Designing a minibinder for a DUF3291 protein

The target is a DUF3291 domain-containing protein from Alicyclobacillus.

Target sequence: MGYRLGVYTVGFISEQSPLLANHHQFIRETLLAKVQEESGLLRVAMPAGYRPTTPDIPVESGFLTYTMTVWRDLESVFHFTYKTHLHRRAMRELPDAYEKMPNGRAVYDVLWWFDDDAYPDDERAIVDEGARRMDYLIQEGPSPYAFDMKHPYDVHGLQADFRKLRDYA

Starting binder: MRPETKERIEKTIKELKGLNMFDSPSWPLKVFRHLRKNKGFTKKEAHQVVIYYDLKAKGMDPEIMAAYFNQ

Here is the predicted structure of the unmutated complex.
């Protein structure tokens, strides 16, 4: 059984942010350190110098940034997002670094399930898949094909309980 | 999966193949919108077709999501 959870995020770093320089590499290195910690984070696909297609979101300023990660399961993603001090610190600091997105948050996220054996080691291909899943989510709404943290789906395509995952992961 | 649901989805996919709707990297949005706009499918029905074809095209067994398809 090799089903894994892809997570792709997009944000726009403000022109005034002191994080603008080296942000991509800093985030990539921080996430790679977490892969070594048995956190349920399995892969980080953030190739240097690669820029995915910008999503169709009405944001007129800022510089596109993204993350693409692969996780063991929903519980691991929710634990990292809502329970770790690293992510809590980022959430406190993101409003200052990122342009406000139409969803009222610092980033857009998309999640989807895939068979680990079906994805090649090509990081750019994985990022491109994330970009396509995000475009589908933004245009057509959450589904088992592409969903967000607020509308989670399990590996069988059934809706999972967001509050239970957030509170007890 | 209920056989009648599988049969309806596969019939739809056969028709879409005849229209070359799966021929580009943007096929998921093209197919979804076509089914919604031109064929009167609900969001759920359109998603089902996109998900089923994605699973099959990647060699995955759609039965992993039988509960979703049977809703």
């Amino acid at each position: 059984m090799g089903y894994r959870l892809g997570v792709y995020t997009v944000g726009f770093i403000s022109e005034q942010s002191p994080l603008l320089a080296n942000h991509h590499q800093f985030i990539r290195e921080t996430l790679l350190a977490k892969v070594q910690e048995e956190s349920g984070l399995l892969r980080v696909a953030m190739p240097a110098g690669y820029r995915p297609t910008t999503p169709d979101i009405p944001v007129e300023s800022g510089f596109l940034t993204y993350t693409m990660t692969v996780w063991r399961d929903l519980e691991s993603v929710f634990h990292f997002t809502y329970k770790t001090h690293l992510h809590r610190r980022a959430m406190r600091e993101l409003p200052d670094a990122y342009e406000k997105m139409p969803n009222g948050r610092a980033v857009y996220d998309v999640l989807w399930w895939f068979d680990d054996d079906a994805y090649p080691d090509d990081e750019r291909a994985i990022v491109d898949e994330g970009a396509r899943r995000m475009d589908y989510l933004i245009q057509e709404g959450p589904s088992p094909y592409a969903f967000d943290m607020k509308h989670p789906y399990d590996v069988h395509g059934l809706q999972a309980d967001f509050r239970k995952l957030r509170d007890y992961a | 999966m209920r056989p009648e649901t599988k049969e309806r989805i596969e019939k739809t996919i056969k028709e879409l193949k005849g229209l070359n709707m799966f021929d580009s990297p943007s096929w998921p949005l093209k197919v979804f919108r076509h089914l919604r706009k031109n064929k009167g499918f609900t969001k759920k029905e359109a998603h089902q077709v996109v998900i089923y074809y994605d699973l099959k095209a990647k060699g995955m067994d759609p039965e992993i999501m039988a509960a979703y398809f049977n809703q």

Every structure and outcome here is computed, and none has been confirmed by experiment.

What happens when the binder receives Arg33→Lys and Met60→Gln together? The pair is predicted to strengthen binding and is carried forward. In helix 2, Lys33 keeps arginine's hydrogen bond to the target's Gln139 but loses the salt bridge to Glu140. In a loop, Met60 lay against the target's Tyr3 and Asp115, whereas Gln60 leaves Asp115 and hydrogen-bonds to Tyr3. That bond may help, but neither mutation can be credited alone.

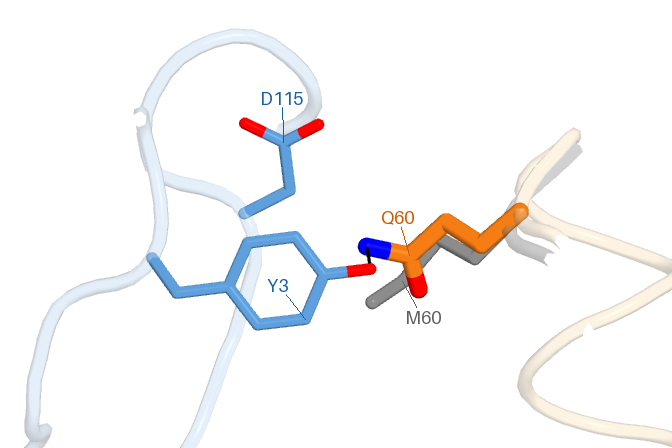
Met60→Gln near the target's Tyr3 and Asp115, with the old side chain gray, the new one orange and target residues blue. Here and below, any dashes link polar atoms that lie close in one sampled model; the description keeps to bonds found in a majority of the models.

How do Ile51→Tyr and Met65→Leu fare? They rank far below the best design so far and are dropped. Ile51, in helix 3, rests against the target's Pro144 and Tyr145, and the loop residue Met65 touches Pro144 and His156. The variant cannot be placed reliably on the target, so either change could be responsible.

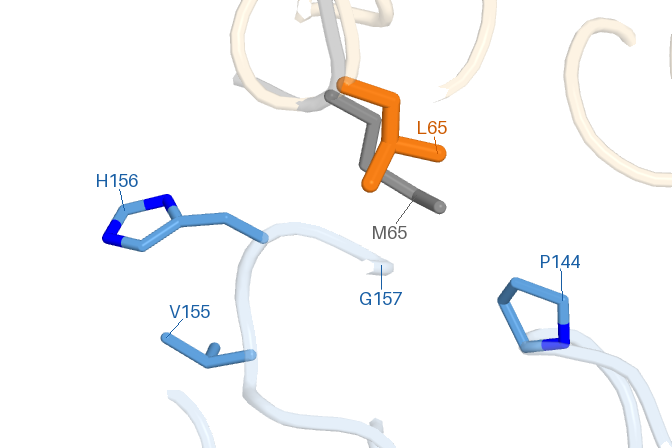
Met65→Leu beside the target's Pro144, Val155, His156 and Gly157.

What does Ile64→Pro do in the same loop? It is favored by the calculation and kept. Proline retains the backbone hydrogen bond to the target's His156 but gives up contact with Tyr3. Elsewhere, binder Lys33 now touches target Glu140, while binder Lys58 loses its salt bridge to Glu129 and binder Met65 leaves Pro144. These shifts do not explain the gain, though proline may usefully stiffen the loop.

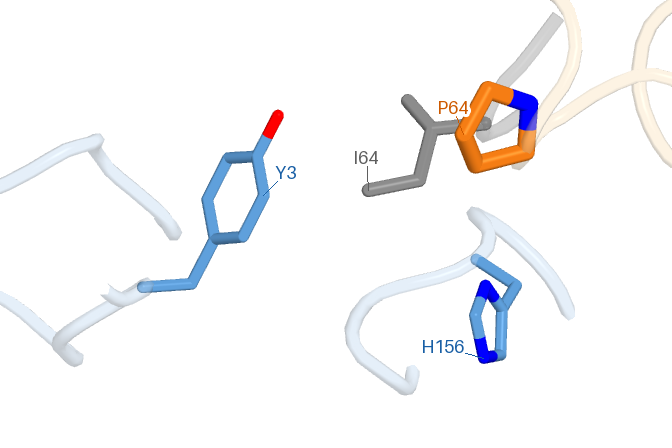
Ile64→Pro with the target's Tyr3 and His156.

Where do Pro28→Ala and His47→Phe lead? Together they are predicted to weaken binding sharply, and both are discarded. Pro28, in helix 2, sits against the target's Tyr136 and Tyr145, while His47, in helix 3, hydrogen-bonds to Tyr136 and touches Ser143. No dependable bound structure emerges. Alanine offers less surface and phenylalanine cannot make that bond, so both are suspects.

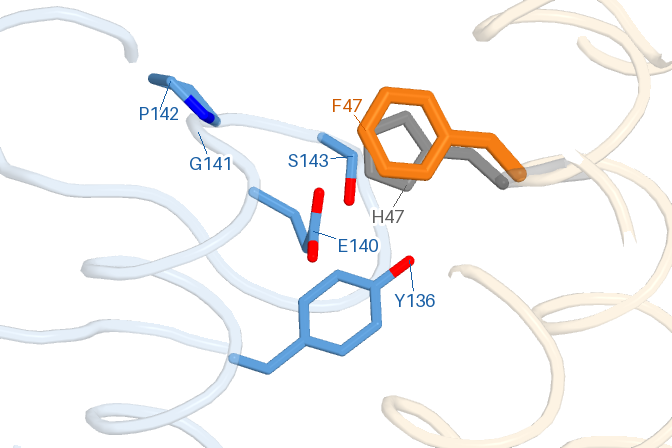
His47→Phe near the target's Tyr136, Glu140 and Ser143.

What is the effect of Asp54→Asn in helix 3? It is expected to hurt, so aspartate stays. Asparagine still touches the target's Tyr145, but the salt bridge to Arg133 disappears. Since the two side chains are nearly the same size, the missing charge is the likely cause.

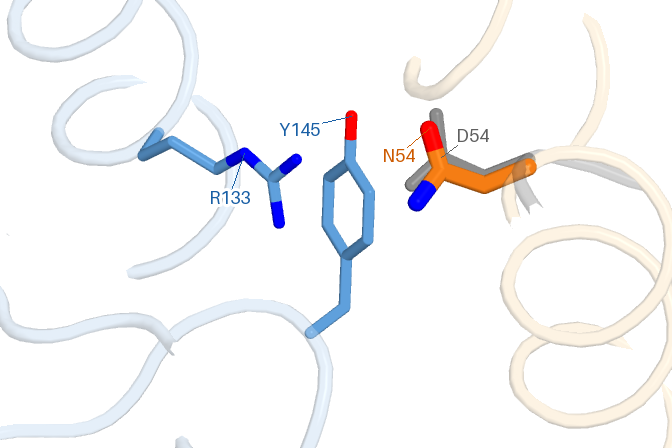
Asp54→Asn facing the target's Arg133 and Tyr145.

How about Tyr68→Phe in helix 4? This variant ranks lower and is set aside. Both rings lie against the target's Pro144 and Gly157, and binder Lys58 even regains its salt bridge to target Glu129. The only chemical difference is a hydroxyl group, whose apparent value the contacts leave unexplained.

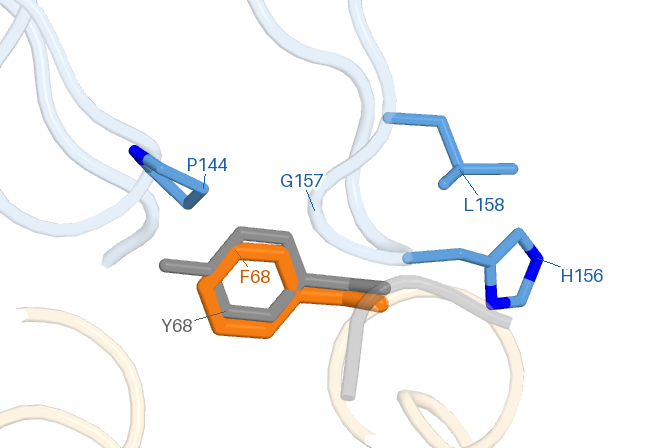
Tyr68→Phe alongside the target's Pro144, His156, Gly157 and Leu158.

What follows from Lys33→Ile with Val50→Ala? The calculation strongly disfavors the pair, which is not kept, and leaves its position on the target uncertain. Isoleucine cannot reproduce lysine's hydrogen bond to the target's Gln139, and alanine shortens a helix 3 side chain that meets the target's Tyr136 and Tyr145. Either loss could matter.

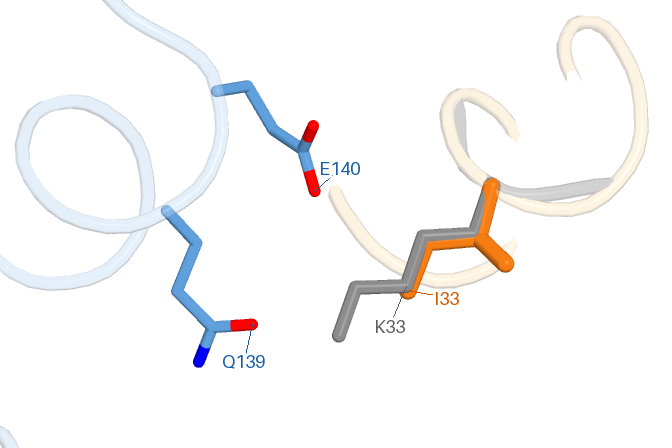
Lys33→Ile near the target's Gln139 and Glu140, with the variant laid onto the earlier design's pose.

How does the loop respond to Met65→Tyr? Binding is predicted to diminish greatly, so methionine remains. Met65 touches the target's His156, but with tyrosine there is no trustworthy arrangement to inspect. A rigid ring may fit poorly where a flexible chain lay.

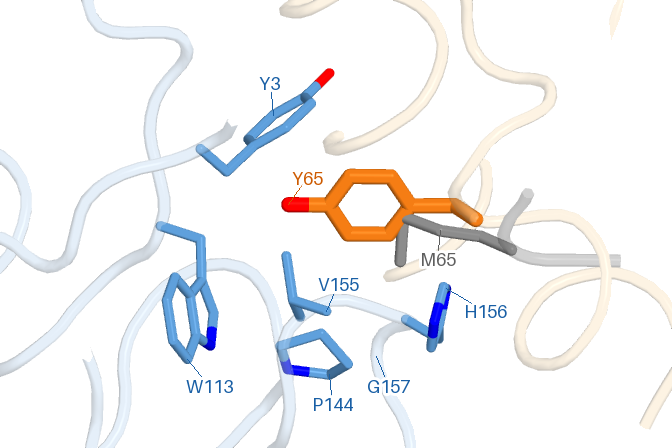
Met65→Tyr among target residues including Tyr3, Trp113, Pro144 and His156.

And what of a smaller ring, Met65→His? It also ranks far lower and is dropped. Again the complex is too uncertain to show what becomes of the contact with the target's His156. Every replacement tried here, including the earlier leucine, is branched or cyclic, which suggests that methionine's slender shape matters.

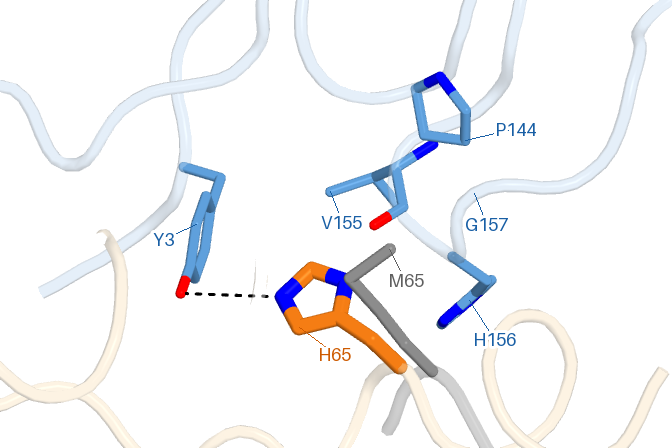
Met65→His near the target's Tyr3, Pro144, Val155, His156 and Gly157.

What does Leu29→Ala change in helix 2? It is predicted to weaken binding, and leucine is retained. Leu29 spans the target's Asp135, Tyr136, Gln139 and Glu140, whereas alanine only grazes the last three. The salt bridge from binder Lys58 to target Glu129 returns but apparently cannot offset the lost packing.

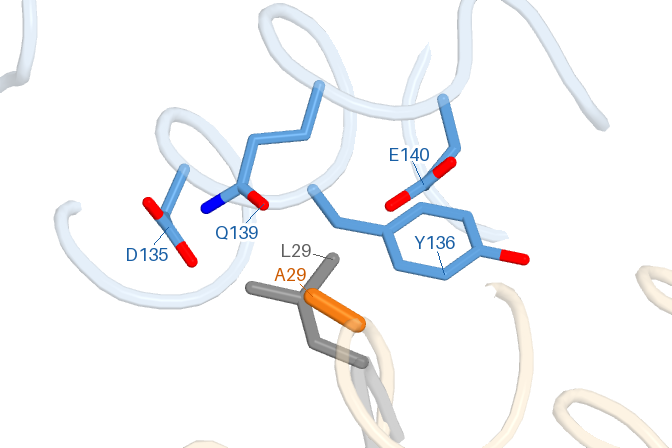
Leu29→Ala opposite the target's Asp135, Tyr136, Gln139 and Glu140.

How do Lys33→Glu and Tyr68→Asn perform together? They are expected to hurt badly, and neither is adopted. The prediction finds no convincing placement for this binder. Glutamate would bring a negative charge near the target's Glu140, and asparagine removes the ring that covered the target's Pro144 and Gly157, but their effects cannot be separated.

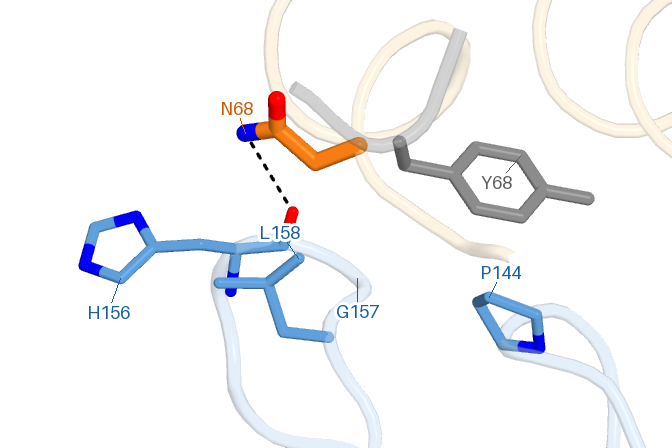
Tyr68→Asn beside the target's Pro144, His156, Gly157 and Leu158.

What comes of Ile51→Phe? It is predicted to boost binding greatly, giving a new best design so far. Phenylalanine meets the same target residues, Pro144 and Tyr145, perhaps covering their rings more fully. Binder His47 gains a hydrogen bond to the backbone of target Glu140, and binder Lys58 pairs with target Glu129 again. These gains come despite binder Asp54 nearing the like-charged Glu129 and binder Pro64 losing its backbone bond to target His156. An aromatic ring evidently can fit here, so the earlier setback with tyrosine may reflect its hydroxyl or the accompanying Met65→Leu.

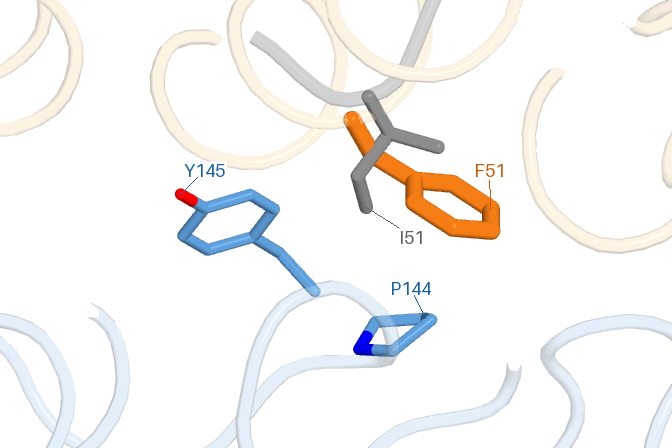
Ile51→Phe against the target's Pro144 and Tyr145.

What happens nearby with Asp54→Trp? The design ranks far lower and is abandoned, with no reliable bound structure. Tryptophan cannot form aspartate's salt bridge to the target's Arg133. Asparagine also lacked the charge and cost less, albeit in an earlier design, so bulk probably adds to the penalty.

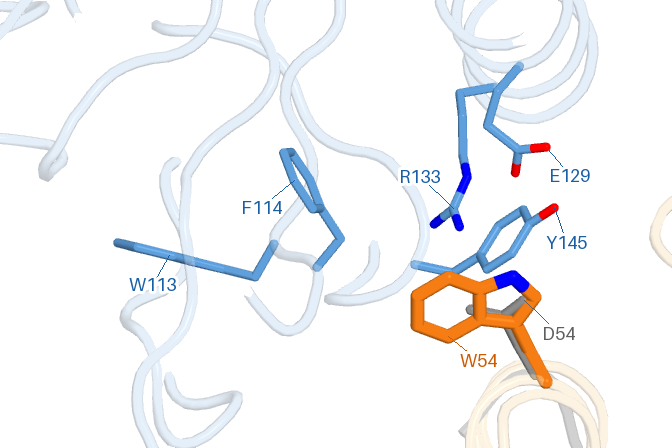
Asp54→Trp among the target's Trp113, Phe114, Glu129, Arg133 and Tyr145.

What does the calculation make of His47→Ile? It heavily disfavors the mutation and cannot settle how the partners meet, so histidine stays. His47 now hydrogen-bonds to both the target's Tyr136 and the backbone of Glu140. Isoleucine's side chain can make neither bond, a shortcoming shared by the phenylalanine tried earlier and a plausible cause.

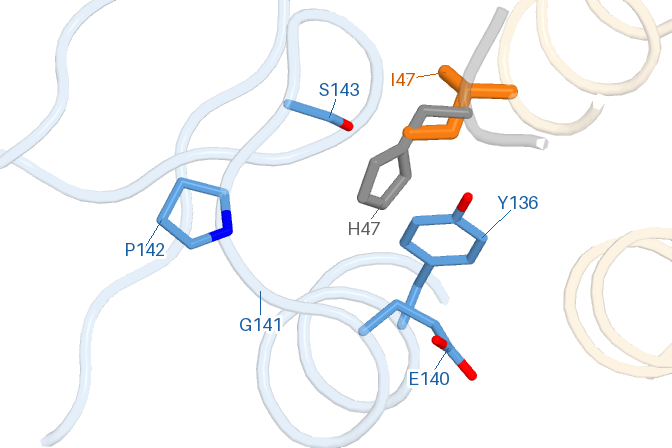
His47→Ile near the target's Tyr136, Glu140 and Ser143.

How does Asp54→Glu compare with the best design so far? It is predicted to diminish binding and is not taken up. Glutamate keeps the salt bridge to the target's Arg133, the contact with Tyr145 and the unfavorable closeness to Glu129, but binder Lys58 loses its bridge to Glu129. That bridge has not tracked the outcomes consistently, so the cause is unclear, though the position seems to need aspartate's short length as well as its charge.

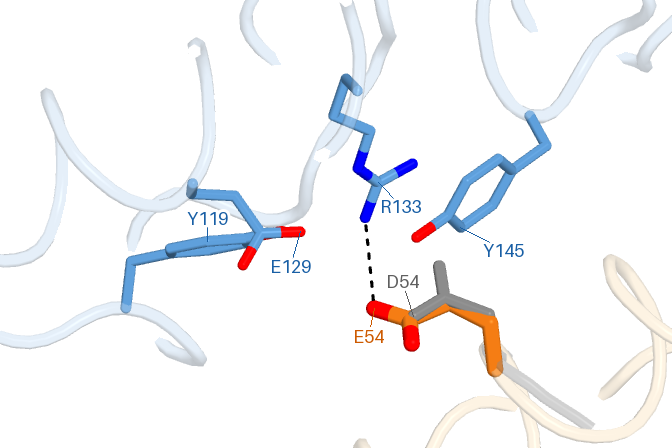
Asp54→Glu with the target's Tyr119, Glu129, Arg133 and Tyr145.

What results from Pro28→Tyr? This round's mutation is expected to hurt considerably, and proline is kept. Pro28 touches the target's Tyr136 and Tyr145, whereas tyrosine holds on to Tyr136 but trades Tyr145 for Arg132. Proline's compact ring may fit against both target tyrosines in a way other shapes do not.

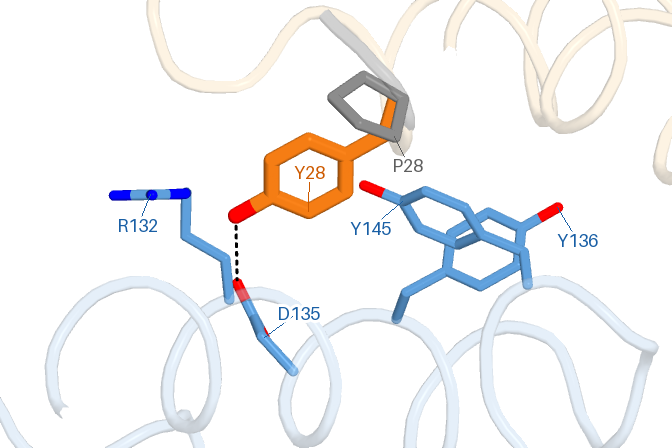
Pro28→Tyr near the target's Arg132, Asp135, Tyr136 and Tyr145.

The best design overall carries Arg33→Lys, Ile51→Phe, Met60→Gln and Ile64→Pro. It ranks far above the starting binder, and its interface is predicted with confidence.

Final binder: MRPETKERIEKTIKELKGLNMFDSPSWPLKVFKHLRKNKGFTKKEAHQVVFYYDLKAKGQDPEPMAAYFNQ

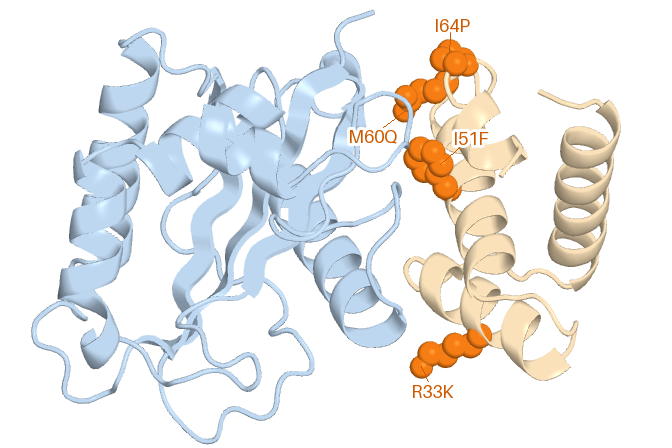
The final complex, with the target pale blue, the binder pale orange and side chains that differ from the start as orange spheres.

So what does this target want from a binder? The predictions favor close nonpolar packing around its Tyr136, Pro144 and Tyr145, supplied by the binder's Pro28, Leu29, Phe32, Val50 and Phe51, with the ring at 51 bringing the largest gain. At the polar sites they favor a hydrogen-bonding histidine at binder position 47, facing target Tyr136 and Glu140, and a short, acidic aspartate at 54, facing target Arg133. Binder Lys33 and Gln60 hydrogen-bond to target Gln139 and Tyr3, though they were favored only as a pair. Toward the binder's end, the preferred residues are proline at 64, flexible methionine at 65 by target His156, and tyrosine at 68 over target Pro144 and Gly157.

The predictions argue against shrinking the binder's Leu29, placing bulky rings at 28, 54 or 65, making 47 nonpolar, neutralizing or lengthening Asp54, and removing the hydroxyl of Tyr68.